The target is a glutaredoxin from Clostridia: MVEITVFGSGDSRGHEGCNCGCGHAHSMREAAEVLKKALLEKFGDQVSFRYVDVFSEDIMDFPDVMKVMNQYRLPLTVLNGEPRFHGGLSFDKISAAVAELLGVV

The starting antibody Fv, numbered sequentially along each chain: VH: QITLKESGPTLVKPTQTLTLTCTFSGFSLSTSGVMVSWIRQPPGKALEWLASILSSDLKVNNPSLKSRLTVTKDTSKNQVVLTMTNMDPVDTATYYCARFNPSPSSGEDPFIWGQGTLVTVSS VL: DIQMTQSPSSLSTSVGDRVTITCRASQDIGDKLAWYQQKPGKAPKLLIYAADNLASGVASRFSGSGSGTDFTFTISSLQPEDVATYFCQQLYDLRLTFGQGTKLEIK

Structure prediction before any mutation:
């Protein structure tokens, strides 16, 4: 099972022009929710997905990310505890990375 | 001025463990979100990234080498240490450490390399 | 992982000529691409970052362009000191990957 965690500022005024599945997402949280649905549809029980708002209390569960997040452009995608992508969300990139981690294709 | 320097043995026998130290100055790993990476280059071949450690405890590893690699930091000494087990002649390469800062200060390059150290693995 | 493919693998041209090298990413990396120069026995030297930004102290004859998957590096007028291997690096995925390089020679 691949653990997907996306760190963003979900309640901040959103990134315009984000193509996270449907192209209508207004905020990072909304883009991450579209992405979550698409990833769960593709991979089912093989993945778990969590969106973490860096300004919420949930960030306290991730002290290592909290220490570095100001240096990296959000959203930050972490797969199995390894930071991977920064400054954007892409279904294609995350899906490909997840497939690789699962040994599929 | 930011500098990085690799140090460690230049000759290692097959099956031994390589330990390389990256000593840096001009930045602190304790208070920044920068990443220190280990990258190698076999003679005449392309660069291959090995592993990275962020100013926190976050790490990123090359999956093909993950079981052989350990990266640690000693913030008080401004050092990052690479340990690579079960060395083989195919691991002969120049080993570099480098610093990535996605939000560099004015006039600072986002990616800064050490000079490299050649490690030869032979009997 | 994101694969970086360069073209050509080697190039031989004359002083003063325009040099063009391409780099293709296997996936969209936005503008998170760097270009390096490497001379034998030396560490890589950063020339271009974020696809089109000149690094500190780099001559203006070097430039970069592109976004997404297709990137171009240009030397507007080749100088003798530009004999080296040139390669790209993607910086979107923190599993860093590099192009295989283009050897540039003068003939």
């Amino acid at each position: 099972m691949v653990e997907i965690t996306v760190f963003g500022s979900g309640d901040s005024r959103g990134h315009e022009g984000c193509n996270c599945g449907c192209g209508h997402a207004h905020s990072m949280r909304e883009a991450a929710e579209v992405l979550k649905k698409a990833l769960l549809e593709k991979f089912g029980d093989q993945v778990s997905f969590r969106y973490v708002d860096v300004f919420s209390e949930d960030i306290m569960d991730f002290p290592d990310v909290m220490k570095v997040m100001n240096q990296y452009r959000l959203p930050l995608t972490v797969l199995n505890g390894e930071p991977r992508f920064h400054g954007g969300l892409s279904f294609d990139k995350i899906s490909a990375a997840v497939a690789e981690l699962l040994g599929v294709v | 001025q930011i500098t990085l320097k690799e140090s460690g043995p230049t000759l290692v026998k097959p099956t031994q463990t390589l330990t390389l130290t990256c000593t840096f100055s001009g930045f602190s790993l304790s208070t920044s979100g920068v990443m220190v990476s280990w990258i190698r280059q076999p003679p005449g071949k392309a660069l291959e990234w090995l592993a990275s450690i962020l100013s926190s405890d976050l790490k990123v590893n090359n999956p093909s080498l993950k079981s052989r690699l350990t990266v640690t930091k000693d913030t008080s000494k401004n050092q990052v240490v690479l340990t690579m087990t079960n060395m083989d002649p195919v691991d002969t390469a120049t080993y570099y450490c480098a610093r990535f800062n996605p939000s560099p200060s004015s006039g600072e390059d986002p990616f800064i390399w050490g000079q490299g150290t050649l490690v030869t693995v032979s009997s | 992982d994101i694969q970086m493919t360069q073209s050509p693998s080697s190039l031989s041209t004359s002083v003063g000529d325009r040099v063009t090298i391409t780099c293709r990413a296997s996936q969209d990396i936005g503008d998170k691409l760097a270009w390096y120069q490497q001379k034998p026995g030396k560490a890589p030297k950063l020339l271009i970052y974020a696809a089109d930004n000149l690094a500190s102290g780099v001559a203006s004859r070097f430039s970069g362009s592109g976004s997404g998957t297709d990137f171009t590096f240009t030397i507007s007028s080749l100088q003798p000191e530009d004999v080296a291997t040139y390669f790209c690096q993607q910086l979107y995925d923190l599993r860093l990957t590099f192009g295989q390089g283009t050897k540039l020679e003068i003939k």

All structures here are modelled, and every effect on binding is a prediction rather than a measurement.

## Variant 1

Light D93 forms a salt bridge with target R84 and rests against target F85. What does swapping D to K at light position 93 do?

Result: Predicted affinity falls sharply, and no reliable pose emerges. Lysine probably turns the attraction to target R84 into repulsion. The starting design remains the running best.

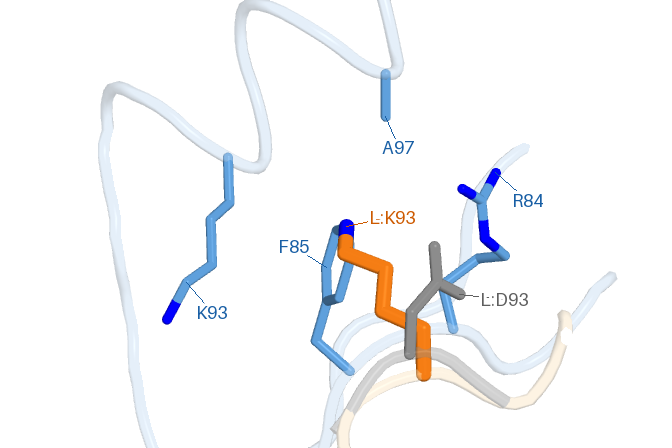
Light D93 (gray) to K (orange), overlaid on the earlier pose near target R84 and F85 (blue). Here and below, any dashes link polar atoms that lie close in one sampled model; the text counts only contacts that most of the models share.

## Variant 2

Heavy S103 hydrogen-bonds to the backbone of target Q71, and the backbone of light L91 bonds to target H86. What follows from S to V at heavy position 103 plus L to H at light position 91?

Result: The pair is expected to hurt and is dropped. The pose is uncertain. Losing serine's hydroxyl may matter, but neither swap is tested alone.

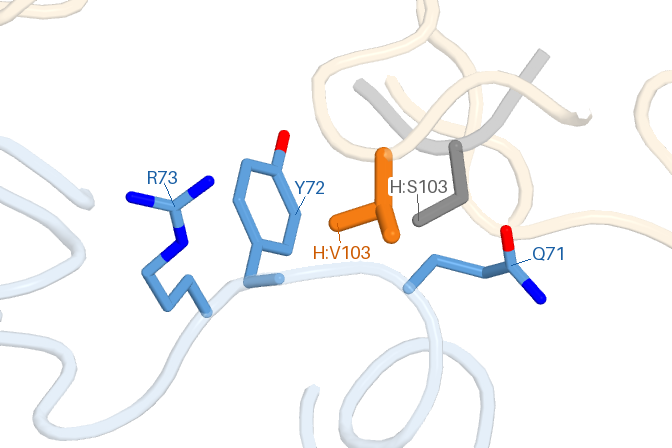
Heavy S103 to V, near target Q71, Y72 and R73.

## Variant 3

Heavy D57, in CDR-H2, sits near another negative charge, target D64. How does D to L at heavy position 57 fare?

Result: Predicted binding is improved, making this the running best. The leucine lies against target D64 and hydrogen-bonds to it through its own backbone. Heavy S55 takes over from heavy S56 in bonding to that aspartate, while heavy L54 loses its packing with target V68. Relief of charge repulsion is the likely benefit.

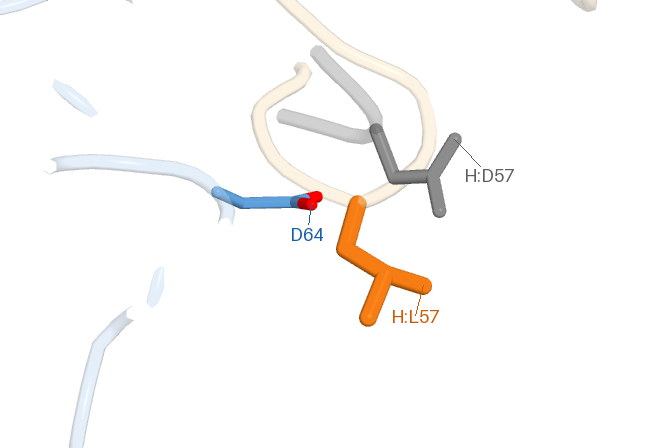
Heavy D57 to L, beside target D64.

## Variant 4

Light Y92, in CDR-L3, lies against target F85 and K93. What happens with Y to R at light position 92?

Result: The modelled interaction gets much weaker, and the swap is discarded. No dependable pose is found. Arginine plausibly gives up aromatic packing while bringing positive charge toward target K93.

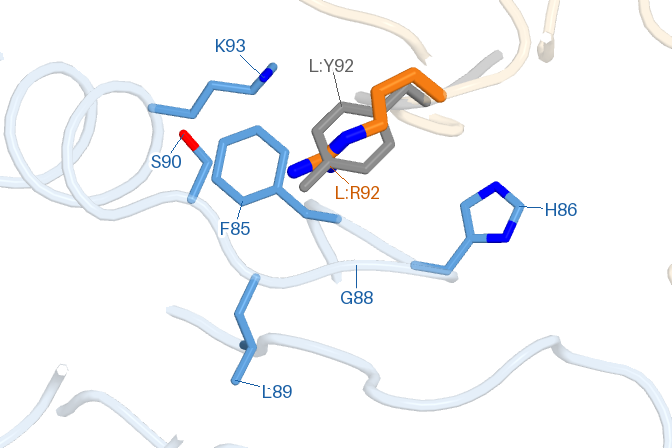
Light Y92 to R, overlaid on the earlier pose near target F85, H86 and K93.

## Variant 5

Light R95 forms salt bridges with target E82 and E100 and touches target R84 despite their like charges. What does R to Y at light position 95 do?

Result: It is predicted to impair binding severely, so arginine stays. The pose is unresolved, and the loss of the salt bridges may undermine this binding arrangement.

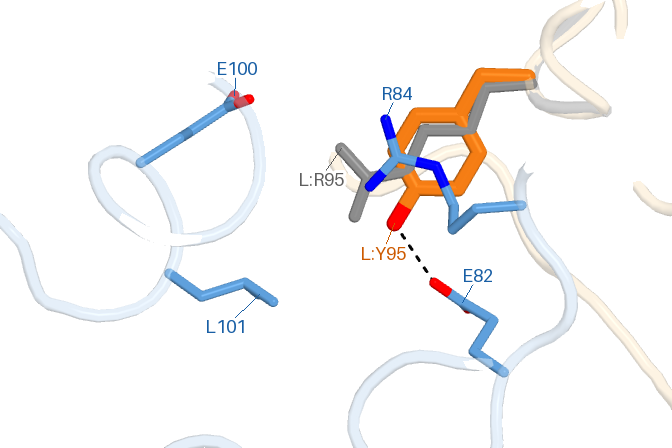
Light R95 to Y, among target E82, R84 and E100.

## Variant 6

Heavy K59 only grazes target G81, E82 and P83, while light R95 pairs with target E82 and E100. How does K to G at heavy position 59 fare alongside R to Q at light position 95?

Result: Predicted affinity falls steeply, and neither swap is kept. The binder sits differently, with heavy G59 just brushing target N70 and light Q95 just reaching target R73. Lost salt bridges may contribute, though the swaps' effects cannot be separated.

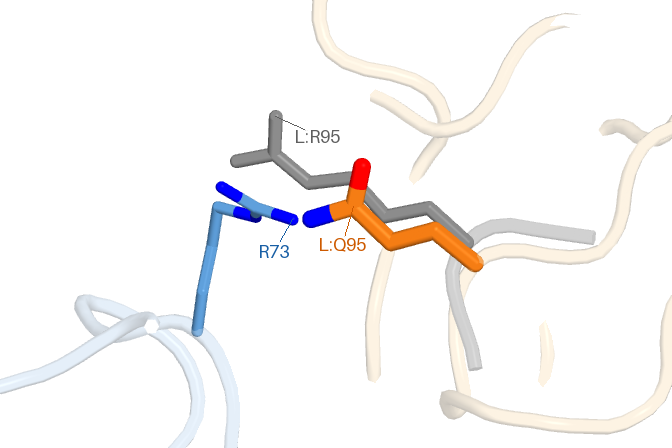
Light R95 to Q near target R73, with the earlier binder overlaid on the new pose.

## Variant 7

Light L94 nestles against target P83, R84 and H86, with a backbone-to-backbone hydrogen bond to R84. What comes of L to W at light position 94?

Result: Predicted binding is greatly reduced, so leucine stays. No trustworthy pose appears. Tryptophan is probably too bulky for this close fit against the target's strand.

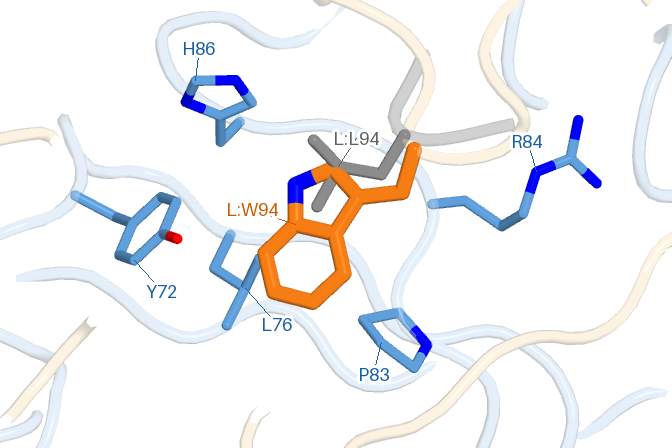
Light L94 to W, near target Y72, P83, R84 and H86.

## Variant 8

Heavy S56 makes only glancing contact with target D64. What is the effect of S to N at heavy position 56?

Result: The swap is expected to hurt and is set aside. Asparagine also just skims target D64, while heavy L54 gains packing with target V68 and heavy P102 with target H86. These contacts do not explain the loss.

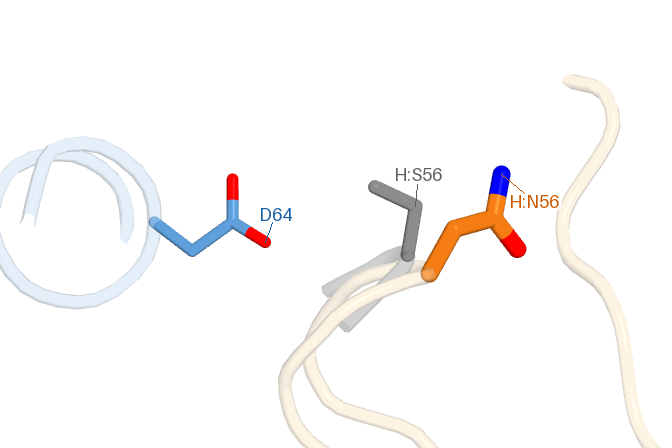
Heavy S56 to N, beside target D64.

## Variant 9

Light L94 contacts target P83, R84 and H86. What does L to V at light position 94 do?

Result: The modelled interaction gets far weaker, and leucine is retained. Valine keeps the backbone bond and the packing with target P83 and R84 but misses H86. Heavy F100 picks up contact with target H86 as light K32 loses it, and heavy P102 leaves target Q71. Together with the tryptophan variant, this suggests a site closely matched to leucine's size and shape.

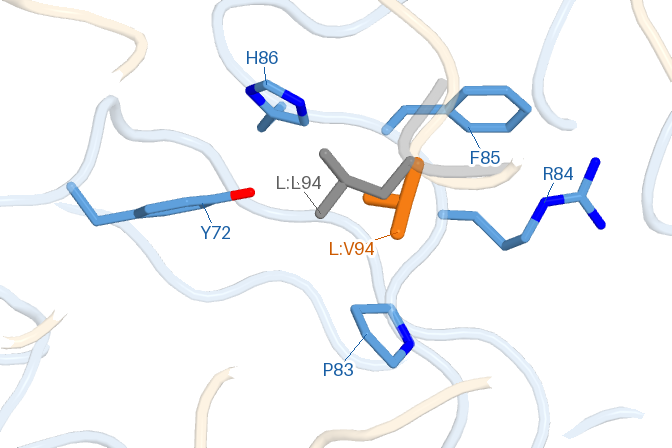
Light L94 to V, near target P83, R84 and H86.

## Variant 10

Heavy G33 lightly brushes target K67, V68, Q71 and Y72, and heavy L58 rests on target V65 and P83. What follows from G to R at heavy position 33 plus L to M at heavy position 58?

Result: Predicted binding is essentially unchanged, and the running best stands. The pose differs: heavy R33 meets target F55 and S56, and heavy M58 meets target V54, M66 and M69. The tie therefore says little about either swap at the original site.

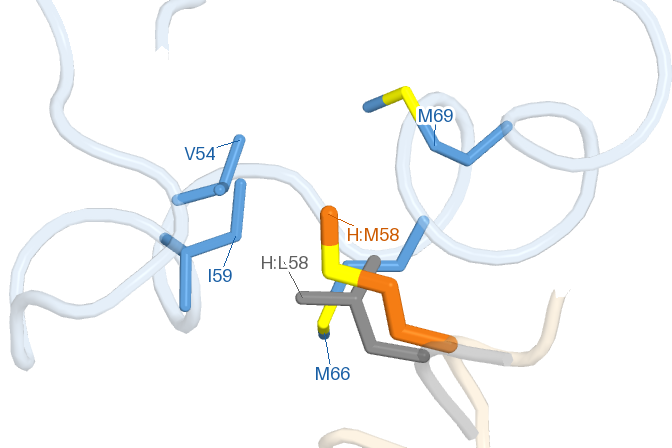
Heavy L58 to M near target V54, M66 and M69, with the earlier binder overlaid on the new pose.

## Variant 11

Light K32 leans on target H86 but lies near the like charge of target R73. How does K to N at light position 32 fare?

Result: Predicted affinity falls, so lysine stays. The new asparagine hydrogen-bonds to target R73. Heavy N101 replaces heavy S103 in bonding to target Q71, heavy P102 shifts from target Q71 to H86, and light D1 loses its salt bridge with target R84. The lost contacts may outweigh the relief from repulsion.

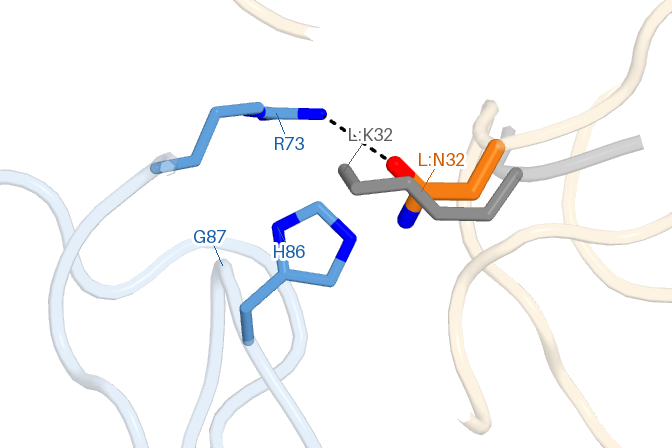
Light K32 to N, near target R73, H86 and G87.

## Variant 12

Heavy L58 sits against target V65 and P83, while light D93 pairs with target R84 and touches F85. What happens with L to Q at heavy position 58 and D to V at light position 93?

Result: Together they are predicted to impair binding greatly, and both are dropped. The pose is uncertain. A polar group in a nonpolar patch and a missing salt bridge could each contribute.

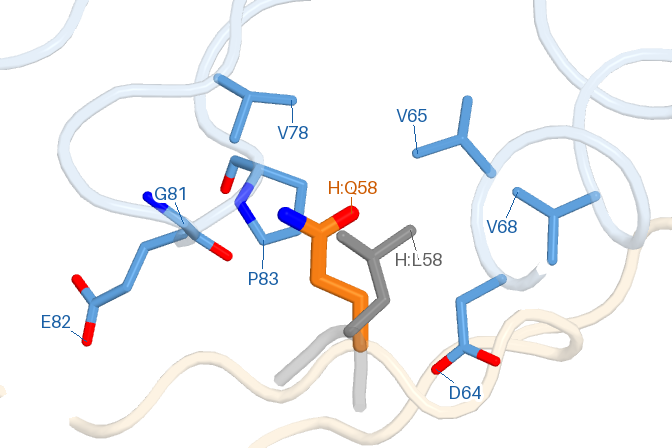
Heavy L58 to Q, overlaid on the earlier pose near target V65, V68 and P83.

## Variant 13

Light R95 pairs with target E82 and E100, beside the positive target R84. What does R to D at light position 95 do?

Result: Predicted affinity holds roughly level, and the swap is not adopted. The binder takes another pose, where light D95 has no consistent target contact. The contacts do not explain the tie, and it does not show that aspartate suits the original arrangement.

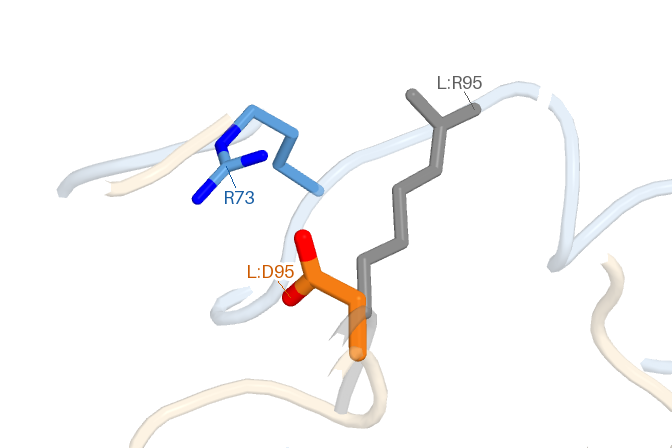
Light R95 to D and target R73, with the earlier binder overlaid on the new pose.

## Variant 14

Heavy L54 contacts target Y72 and P83, and heavy V60 grazes target E82 and P83. What comes of L to F at heavy position 54 with V to P at heavy position 60?

Result: Predicted binding is strongly reduced, and neither swap carries forward. No reliable pose emerges. Phenylalanine may crowd the interface, or proline may distort the backbone.

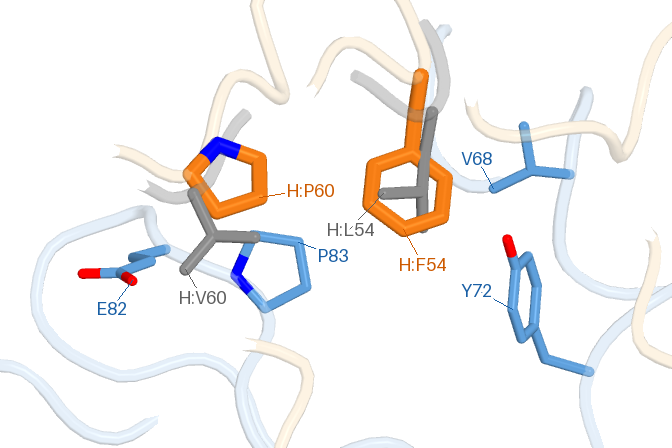
Heavy L54 to F and V60 to P, near target Y72, E82 and P83.

## Variant 15

Heavy S55 touches and hydrogen-bonds to target D64, while light G30 has no persistent target contact. How does S to Y at heavy position 55 fare with G to D at light position 30?

Result: Predicted affinity rises, and both swaps join the running best. Tyrosine spreads across target D64, K67 and V68, although heavy L57 stops packing against D64. Light D30 finds no steady partner. Broader coverage of the target's helix is a plausible reason, but neither swap is isolated.

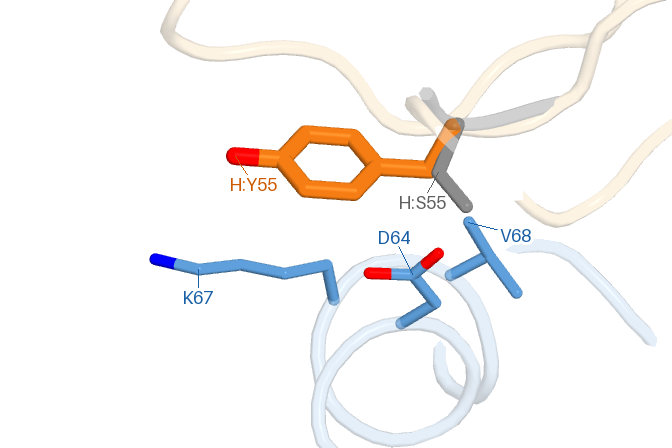
Heavy S55 to Y, near target D64, K67 and V68.

## What the target wants

The overall best design is variant 15: VH: QITLKESGPTLVKPTQTLTLTCTFSGFSLSTSGVMVSWIRQPPGKALEWLASILYSLLKVNNPSLKSRLTVTKDTSKNQVVLTMTNMDPVDTATYYCARFNPSPSSGEDPFIWGQGTLVTVSS VL: DIQMTQSPSSLSTSVGDRVTITCRASQDIDDKLAWYQQKPGKAPKLLIYAADNLASGVASRFSGSGSGTDFTFTISSLQPEDVATYFCQQLYDLRLTFGQGTKLEIK

It carries S to Y at heavy position 55, D to L at heavy position 57 and G to D at light position 30. Its predicted binding is greatly improved over the start, with moderate confidence in the modelled interface.

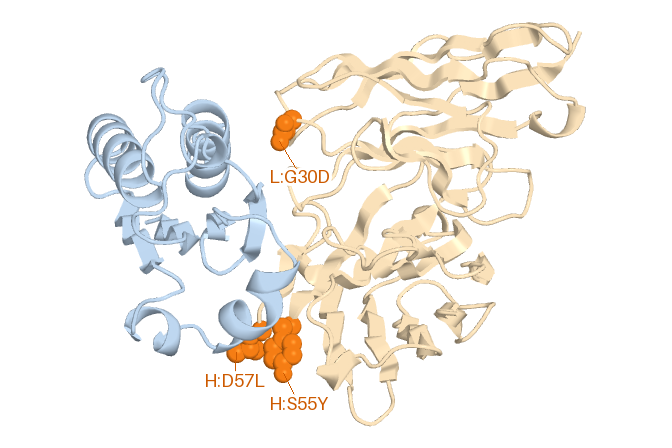
The final complex, with the target pale blue, the binder pale orange and the swapped side chains as orange spheres.

The predictions favor an intact CDR-L3 along the target's E82 to H86 strand: aromatic light Y92 against target F85 and K93, acidic light D93 paired with target R84, and medium-sized, nonpolar light L94 reaching target P83 and H86. Positive light R95, paired with target E82, appears to hold this pose, since no replacement tried confidently preserves it. Lysine is preferred to asparagine at light position 32.

Along the target's helix around D64 to V68, the predictions favor uncharged packing from CDR-H2: leucines at heavy positions 54, 57 and 58, and probably tyrosine at 55. They argue against aspartate at heavy 57, asparagine at heavy 56, positive charge at light 92 or 93, and a bulkier or shorter side chain at light 94.